The target was an ankyrin repeat domain-containing protein from Paenibacillaceae.

Target sequence: MNWLEISKSKDVEQVRAAIGVLDINEQDNRGRTPLMLFLTNRMPTEAIRCLLGSRPDLEVEDKLGDTALKKAVKFKQIEAIQLLIEHGVKLDAPLEFRPVPGTQRDVIRT

Starting antibody Fv, with heavy (H:) and light (L:) chains each numbered sequentially and target residues left unprefixed: VH: QVQLQESGPGLVKPSQTLSLTCTVSGGSISSDLYSWSWIRQPPGKGLEWIGVISFGSSTLYSPSLKSRVSISWDTSKNQFSLKLSSVTPADTAVYYCARRDITGSNPGFDYWGQGTMVTVSS VL: QSALTQPPSVSGTPGQSVTISCAGANNDIGSSKSVSWYQQLPGTAPKLMIYKVSNRPSGIPDRFSGSKSGNTASLTISGLQAEDEADYYCASADVSTGWVFGTGTKLTVL

Predicted starting complex, target first:
């Protein structure tokens, strides 16, 4: 079982087991980390908090240049954005929502 | 500097429970930064992972050993332990404890104990 | 759970390069899985040489390098030295099986 399969399971206990075994910064063929997959697949906030507790690299970019923060903004994951900020995510660039159509731009300034 | 040291009996009789302890110094085993594994190596053979314990007392065991293995920790003594029940001569091996960084910076087994030989013989 | 397949032995002369392969069954490596490599000198515990396919821990010489192509990972040792004579193991992890080590390769320096 890989991080993509875990991100679809919604199983927080499986996430805890995976953290002990798998690489939390592992990137798939699109450059996506587990954190990006959890955001894209709308994992429960507790699963995201669990993963963040192991201090993943928040600034890894996928092949499109997107970080986890950009994914969270794109998919309007407000609670995840708050968690990322609490865990020290970099806020030095404008953010915008990416779902099409009706996308609203959201700019976060420190 | 982190150091791991295995301890326990070097000789165990068949059908008994093998019990080993790994003492960790230079860092806390209760940290949410690391996971702690047991790995064994039969004489002249390759490495076999036994299982892991990590934060929240989360455990995972090798499917081939799962029915006989238990890993636990005593955070007040900074130790984690292996119990392997119903041993046979096939369980004769050098037993290692090892650490893994679970934060993703260096996700391999970066620190190992020196190993302890356990012989299962009547 | 199948071991990762390695050649039983390889040899080289001082100053040359050798490559040790590590092949998984059923695409066990070819996806996004991380691979690590361990050196075991006679009578000692294994030592981490490579993690995340190609990264070296601090203190590991750059003549040790790792790569992955398809379902095969490789460890390359350039500028071979007598002290490189050892057993070498690859390893990969999966949540359903845990850590799996390769079958091991004995490197002889001639």
């Amino acid at each position: 079982m890989n991080w993509l399969e875990i991100s679809k399971s919604k199983d927080v206990e499986q996430v805890r087991a995976a953290i002990g075994v798998l690489d939390i910064n592992e990137q798939d063929n699109r450059g996506r980390t587990p954190l990006m997959l959890f955001l894209t697949n709308r994992m429960p906030t507790e699963a995201i908090r669990c993963l963040l507790g192991s201090r993943p690299d928040l600034e890894v970019e996928d092949k499109l240049g997107d970080t986890a923060l950009k994914k969270a903004v794109k998919f309007k994951q407000i609670e995840a954005i708050q968690l990322l900020i609490e865990h020290g995510v970099k806020l030095d660039a404008p953010l915008e929502f990416r779902p099409v159509p009706g996308t609203q731009r959201d700019v976060i300034r420190t | 500097q982190v150091q791991l040291q295995e301890s326990g009996p070097g000789l165990v009789k068949p059908s008994q429970t093998l019990s080993l302890t790994c003492t960790v110094s230079g860092g806390s085993i209760s940290s949410d930064l690391y996971s702690w594994s047991w790995i064994r190596q039969p004489p002249g053979k390759g490495l076999e992972w036994i299982g892991v314990i990590s934060f929240g007392s989360s455990t995972l065991y090798s499917p081939s050993l799962k029915s006989r293995v238990s890993i636990s920790w005593d955070t007040s003594k900074n130790q984690f332990s292996l119990k392997l029940s119903s041993v046979t001569p096939a369980d004769t091996a050098v037993y290692y404890c090892a650490r893994r960084d679970i934060t993703g910076s260096n996700p391999g087994f970066d620190y190992w104990g020196q190993g302890t030989m356990v012989t299962v013989s009547s | 759970q199948s071991a990762l397949t390695q050649p039983p032995s390889v040899s080289g002369t001082p100053g040359q390069s050798v490559t040790i392969s590590c092949a998984g069954a059923n695409n066990d490596i070819g996806s996004s899985k991380s691979v690590s490599w361990y050196q075991q000198l006679p009578g000692t515990a294994p030592k981490l040489m490579i993690y995340k396919v190609s990264n070296r821990p601090s203190g590991i010489p750059d003549r040790f390098s790792g790569s992955k192509s398809g379902n095969t990972a490789s460890l390359t040792i350039s500028g071979l030295q007598a002290e490189d004579e050892a057993d070498y193991y690859c390893a990969s992890a999966d949540v359903s099986t845990g850590w799996v080590f390769g079958t091991g390769t004995k490197l002889t320096v001639l």

Every structure and binding verdict here came from computation, not from experiment.

Were the binder to take on H:I102P and L:A93F, the predicted result would be a large loss of binding. H:Ile102 had rested against Ile19 and Gly20, and L:Ala93 against Val21, but the mutant could not be placed reliably on the target. Proline may have distorted CDR-H3, or phenylalanine may have overfilled the space beside Val21.

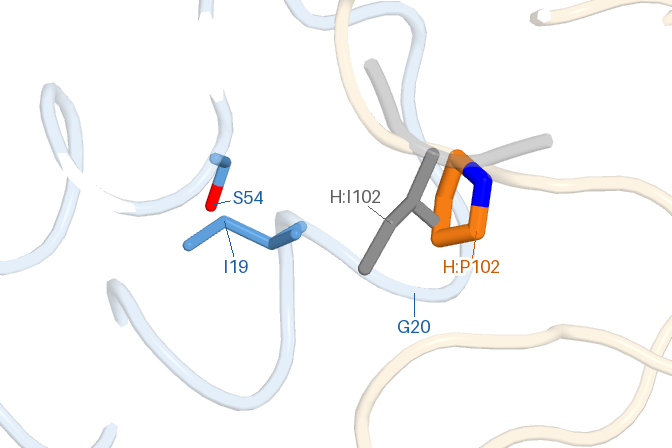
H:I102P beside Ile19, Gly20 and Ser54, with the old side chain gray, the new one orange and target residues blue. The close-ups each come from a single predicted structure, whose polar contacts are dashed; the text goes by what most predictions agree on, which may be fewer bonds.

H:R100Y with L:D94V left the Fv a far weaker binder in the model, with no dependable binding geometry. H:Arg100 had hydrogen-bonded to the backbone from Ile19 through Leu22, and L:Asp94 to that of Met1. Arginine can donate to several carbonyls at a helix end, which tyrosine cannot match, and valine's side chain forms no hydrogen bonds. Both were dropped.

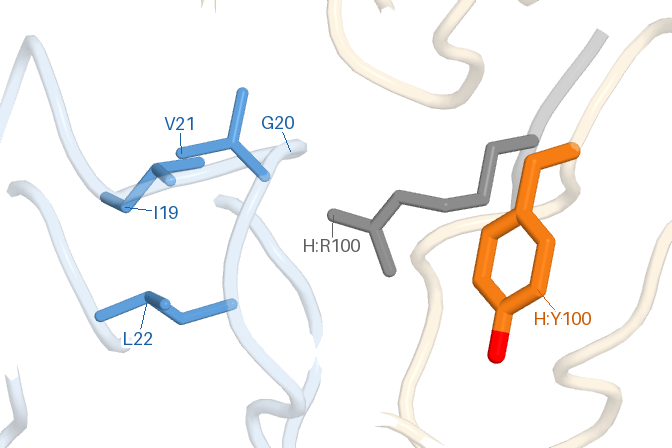
H:R100Y beside Ile19, Gly20, Val21 and Leu22.

Bearing H:S35L and L:S34H, the binder was predicted to bind much less strongly. H:Ser35 had hydrogen-bonded to the Gly20 backbone, and L:Ser34 to Asp23. The mutant's placement was uncertain, so crowding was only an inference: glycine allows a very close approach, leaving little room for leucine opposite it.

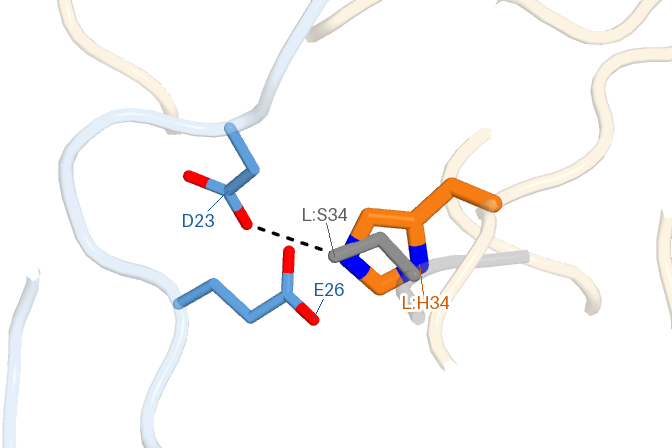
L:S34H beside Asp23 and Glu26.

Our calculations indicated that H:S35F with H:S54A strongly disfavored complex formation, and they yielded no trustworthy arrangement. H:Ser54 had only grazed Arg16 and Gly20. Suspicion therefore fell more on H:S35F, which replaced the hydroxyl bonded to Gly20 with a bulky ring, though it was not tested alone.

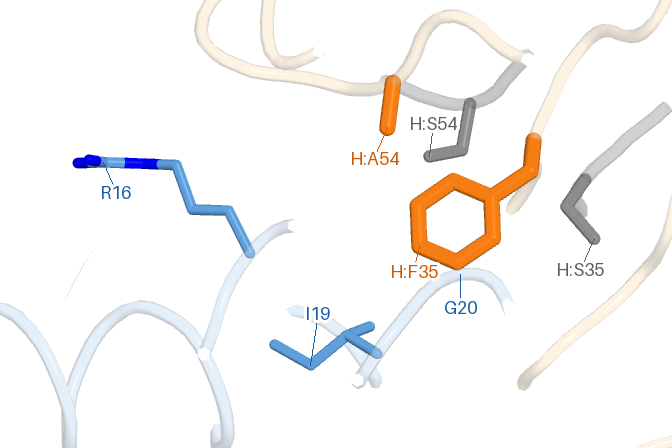
H:S35F and H:S54A beside Arg16, Ile19 and Gly20.

Should the binder carry L:S34N and L:D94E, its affinity would be expected to fall. L:Asn34 kept the hydrogen bond to Asp23, and L:Glu94 kept that to Met1, but the longer acid lay near Glu5, where it was probably repelled. H:Gly104 also lost its backbone bond to Asn25, and L:Ser32 its packing against Glu26. The starting design remained the running best.

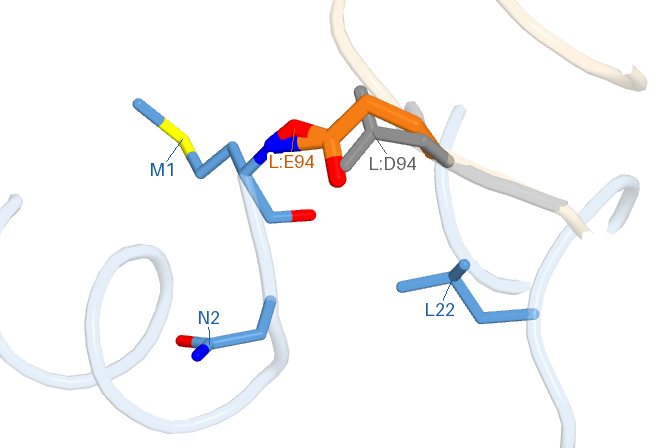
L:D94E beside Met1, Asn2 and Leu22.

With H:S35Y and H:P107Y, the computed result was a loss of binding. Tyrosines replaced the serine at Gly20 and a proline that had leaned on Asp23. No reliable complex emerged, plausibly because one or both rings were too large for these close contacts.

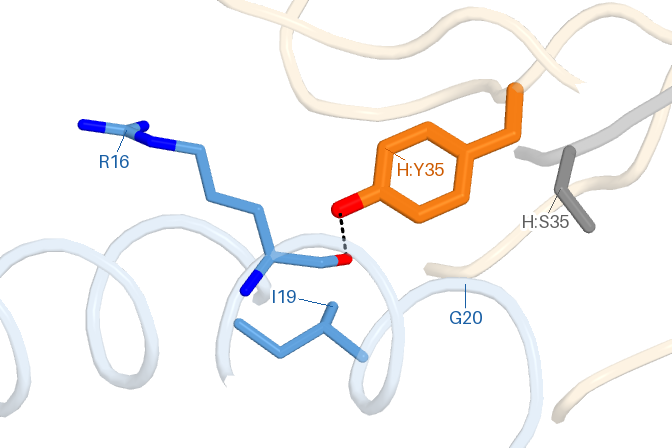
H:S35Y beside Arg16, Ile19 and Gly20.

H:L33D, H:I102H, H:T103S and L:S32N together left the Fv about as good a binder, by prediction. H:Asp33 turned a packing contact with Arg55 into a salt bridge, while H:His102 held Ile19 but released Gly20. H:Ser103 only brushed Ser54, L:Asn32 gave up the serine's hold on Glu26 and Asp28, and L:Lys33 lost its backbone bond to Glu26. Gains and losses may have cancelled, and nothing was carried forward.

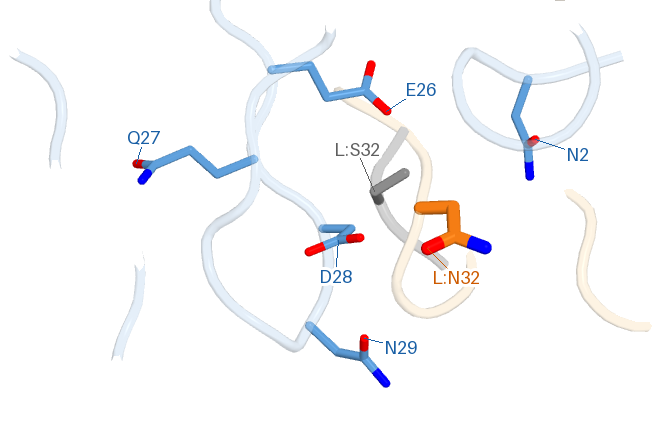
L:S32N beside Glu26, Asp28 and Asn29.

Bearing L:I29L and L:V95F, the binder bound more strongly in the model and became the running best. L:Val95 had touched Ala18 and Leu22, whereas L:Phe95 spread across Met1, Ile6, Gln14, Ala17 and Ala18 and formed a backbone-to-backbone hydrogen bond with Met1. Covering this largely nonpolar patch apparently outweighed the loss of CDR-L1 hydrogen bonds to Asp23 and Glu26. Neither residue at L:29 touched the target steadily, although an indirect contribution remained possible.

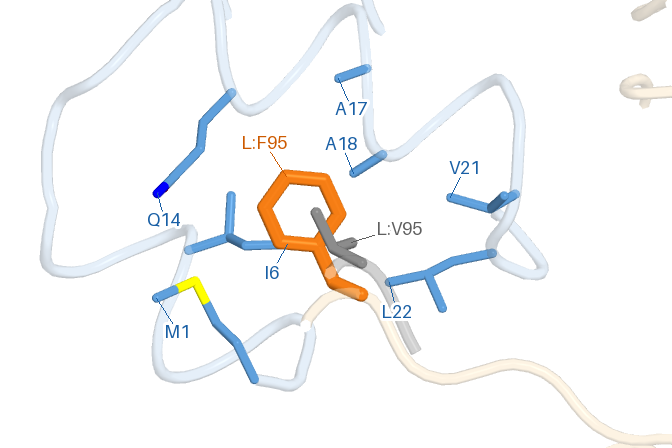
L:V95F beside Met1, Ile6, Gln14, Ala17 and Ala18.

The calculations indicated that H:G104N with L:S34F disfavored association, relative to the running best. H:Asn104 traded glycine's backbone bond to Asn25 for a bond to the Arg55 backbone and contact with Pro56. L:Phe34 lay against Asp23, Asn25 and Glu26, where serine had only skimmed Asp23. The added contact may have come at the cost of burying polar groups under a ring or straining CDR-H3.

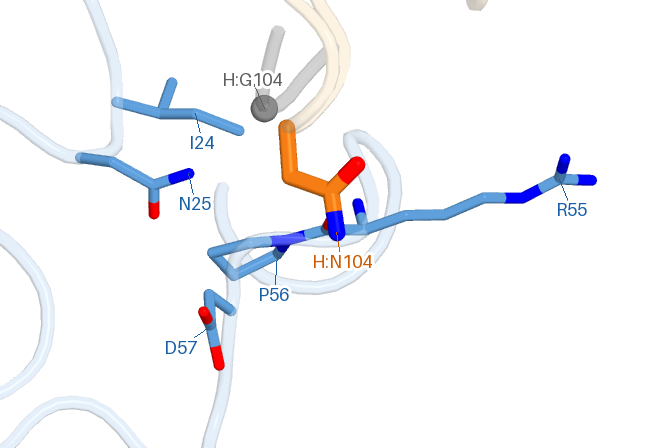
H:G104N beside Asn25, Arg55 and Pro56.

Should the binder carry H:S35N, H:R100L, H:I102L and L:S34A, its predicted affinity would fall steeply. The model could not settle on a complex. All the heavy-chain substitutions altered residues gathered around Gly20, and leucine could not reproduce the backbone hydrogen bonds of H:Arg100. That was a likely cause, though the other changes could not be excluded.

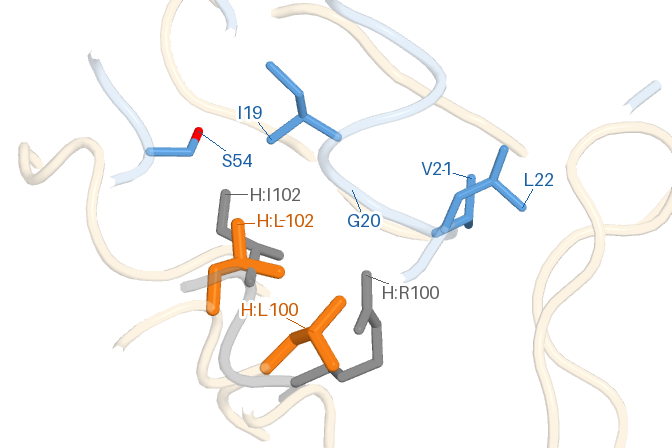
H:R100L and H:I102L beside Ile19, Gly20, Val21 and Leu22.

Were the binder to take on H:D32Y and L:F95L, binding would be expected to weaken. L:Leu95 reached the same patch as phenylalanine but lacked the backbone bond to Met1, perhaps because it seated the loop differently. H:Tyr32 lay against Arg55, where aspartate had by then only grazed Gly53, but H:Leu33 lost its own Arg55 contact. Neither substitution was kept.

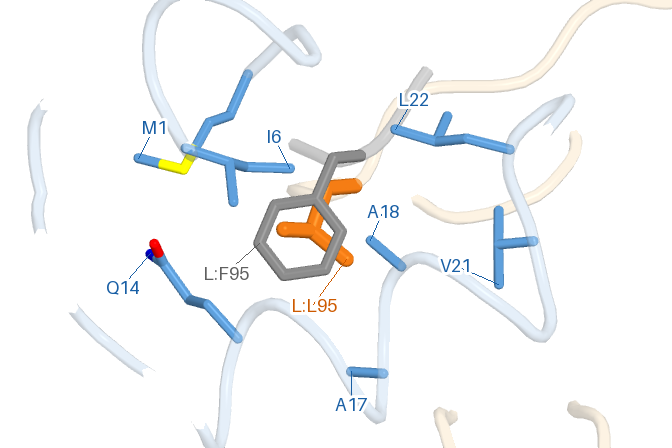
L:F95L beside Met1, Ile6, Gln14, Ala17 and Ala18.

H:D32G with H:F55I made the Fv a stronger predicted binder and the new running best. H:Gly32 had no steady contact, but the aspartate had already lost its starting salt bridge to Arg55, so little was sacrificed. H:Ile55 kept Ile19 and exchanged Cys50 for Arg16, while H:Ile102 slipped off Gly20. The contacts did not clearly explain the gain; smaller residues may have let the loops settle better.

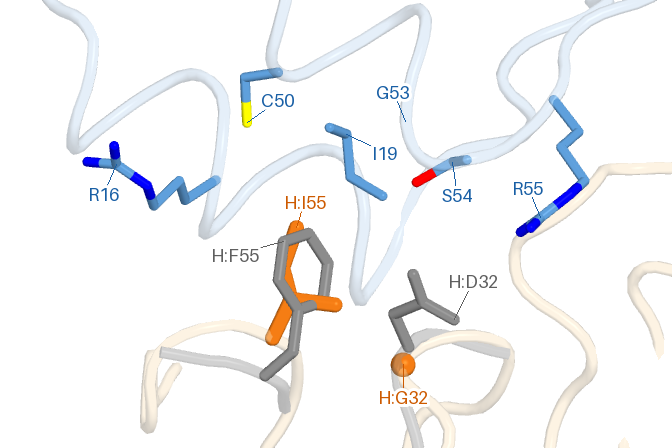
H:F55I and H:D32G beside Arg16, Ile19, Cys50, Gly53 and Arg55.

Bearing H:L60I, H:I102L, L:S31N and L:F95N, the binder was computed to bind far less strongly, with no credible placement. H:Leu60 had covered Val21 and H:Ile102 had covered Ile19, while L:Ser31 had hardly reached Asn29. Polar asparagine seemed a poor match for the patch under L:Phe95, but the reshaped aliphatic side chains may also have mattered.

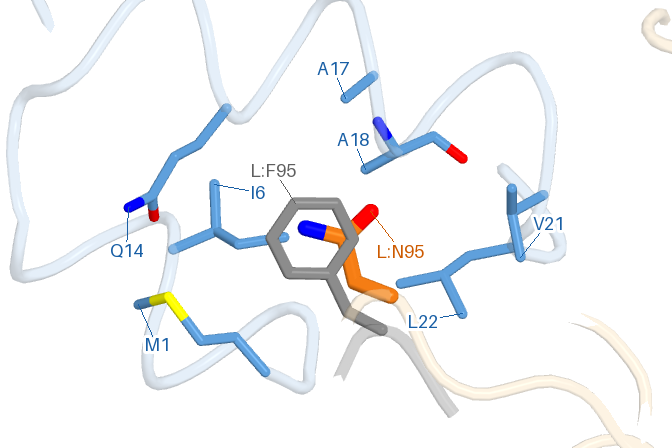
L:F95N beside Met1, Ile6, Gln14, Ala17 and Ala18.

Our calculations indicated that H:S58A with L:A93V disfavored complex formation. H:Ala58 still touched Arg16 and Ala17 but lacked the hydroxyl that had bonded to the Ala17 backbone, a plausible source of the loss. L:Val93 met Val21 as alanine had. L:Phe95 gained Leu22, while H:Pro107 left Asp23 and L:Ser32 left Asp28. The running best stood.

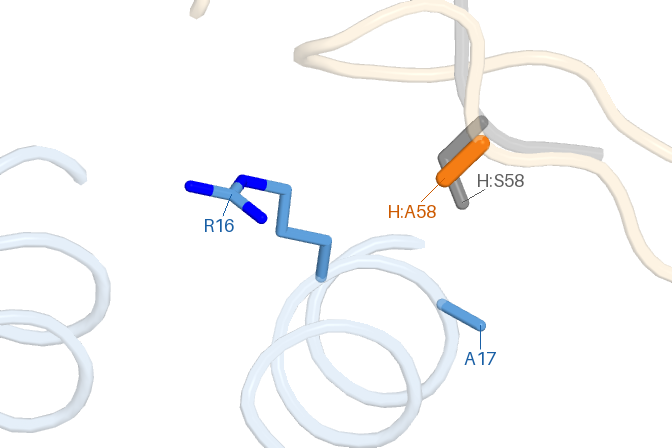
H:S58A beside Arg16 and Ala17.

Should the binder carry H:T103A, H:N106I, L:P57M and L:A93V, its modelled affinity would rise, and this mutant became the running best. H:Ala103 withdrew from Ser54, which gained a backbone hydrogen bond from H:Gly32 and contact with H:Leu33, and H:Ile102 reached Ile24. Trimming the threonine may have let CDR-H1 close in. L:Val93 stayed on Val21, and neither H:106 nor L:57 made steady contact before or after. The Asp23 and Asp28 contacts of H:Pro107 and L:Ser32 disappeared again, as did the bond from L:Asp94 to Met1. No single substitution could be credited, but valine at L:93 was evidently tolerable, pointing further toward H:S58A in the previous mutant.

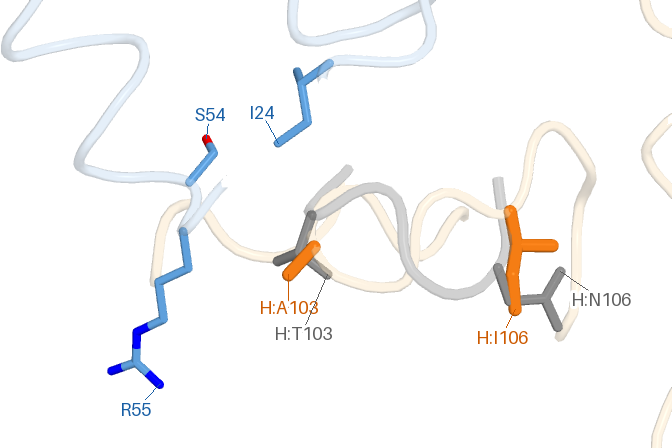
H:T103A and H:N106I beside Ile24, Ser54 and Arg55.

With H:V52H and H:S58Y, the predicted result was a large loss of binding. H:His52 pressed against Gly20, which valine had only skimmed, and H:Ser35 lost both its hydrogen bond and its packing there. H:Tyr58 lay on Arg16 and Ala17 without the serine's backbone bond, and H:Leu33 left Ser54. The larger side chains seemed to have displaced well-fitted small ones, and both were discarded.

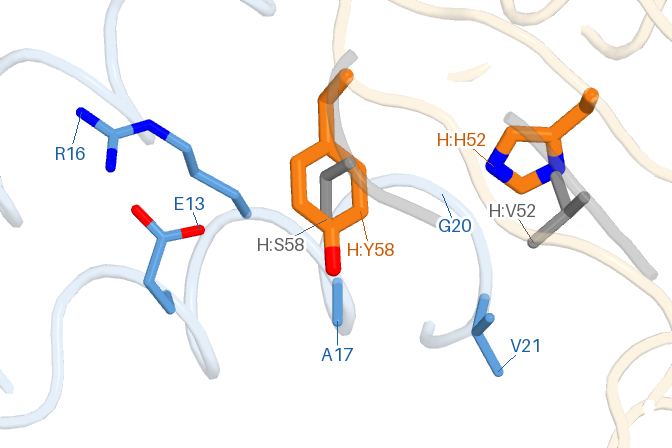
H:S58Y and H:V52H beside Arg16, Ala17, Gly20 and Val21.

The best design overall carried H:D32G, H:F55I, H:T103A, H:N106I, L:I29L, L:P57M, L:A93V and L:V95F. It was predicted to bind far better than the starting design, with a confidently modelled interface.

Final sequence: VH: QVQLQESGPGLVKPSQTLSLTCTVSGGSISSGLYSWSWIRQPPGKGLEWIGVISIGSSTLYSPSLKSRVSISWDTSKNQFSLKLSSVTPADTAVYYCARRDIAGSIPGFDYWGQGTMVTVSS VL: QSALTQPPSVSGTPGQSVTISCAGANNDLGSSKSVSWYQQLPGTAPKLMIYKVSNRMSGIPDRFSGSKSGNTASLTISGLQAEDEADYYCASVDFSTGWVFGTGTKLTVL

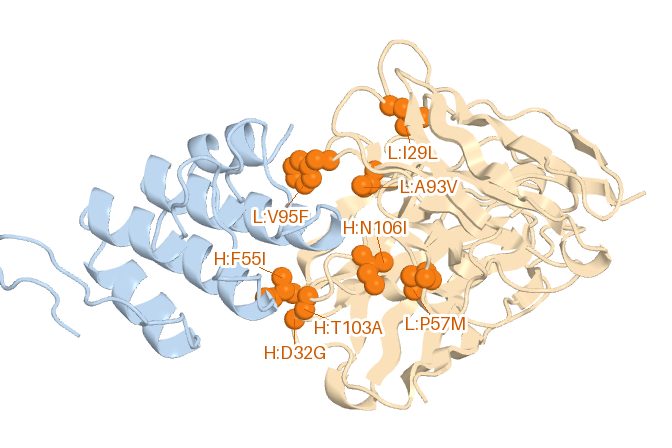
The final complex, with the target pale blue, the binder pale orange and side chains differing from the start as orange spheres.

The predictions favored a binder that hydrogen-bonded to the target's backbone from Ala17 to Leu22. H:Arg100 engaged Ile19, Gly20 and Leu22, while the small hydroxyl side chains of H:Ser35 and H:Ser58 engaged Gly20 and Ala17. Every mutant that replaced one of these fared worse, although each also carried other substitutions.

Around that core, the models favored fitted nonpolar side chains: an aromatic ring at L:95 over Met1, Ile6, Gln14, Ala17, Ala18 and Leu22; H:Leu60 and a modest residue at L:93 against Val21; H:Ile102 against Ile19 and Ile24; and H:Ile55 along Arg16. Small residues at H:32 and H:103 accompanied the approach of CDR-H1 to Ser54, with H:Leu33 also covering Arg55. In the final model, H:Ser105 hydrogen-bonded to Asp23 and Asn25 and L:Lys52 formed a salt bridge with Asp23, though neither position was varied. The early CDR-L1 contacts with Glu26 and Asp28 appeared dispensable.

The predictions argued against bulk opposite Gly20, a longer acid near Glu5, a polar residue at L:95, and any new contact bought by giving up the core's backbone hydrogen bonds.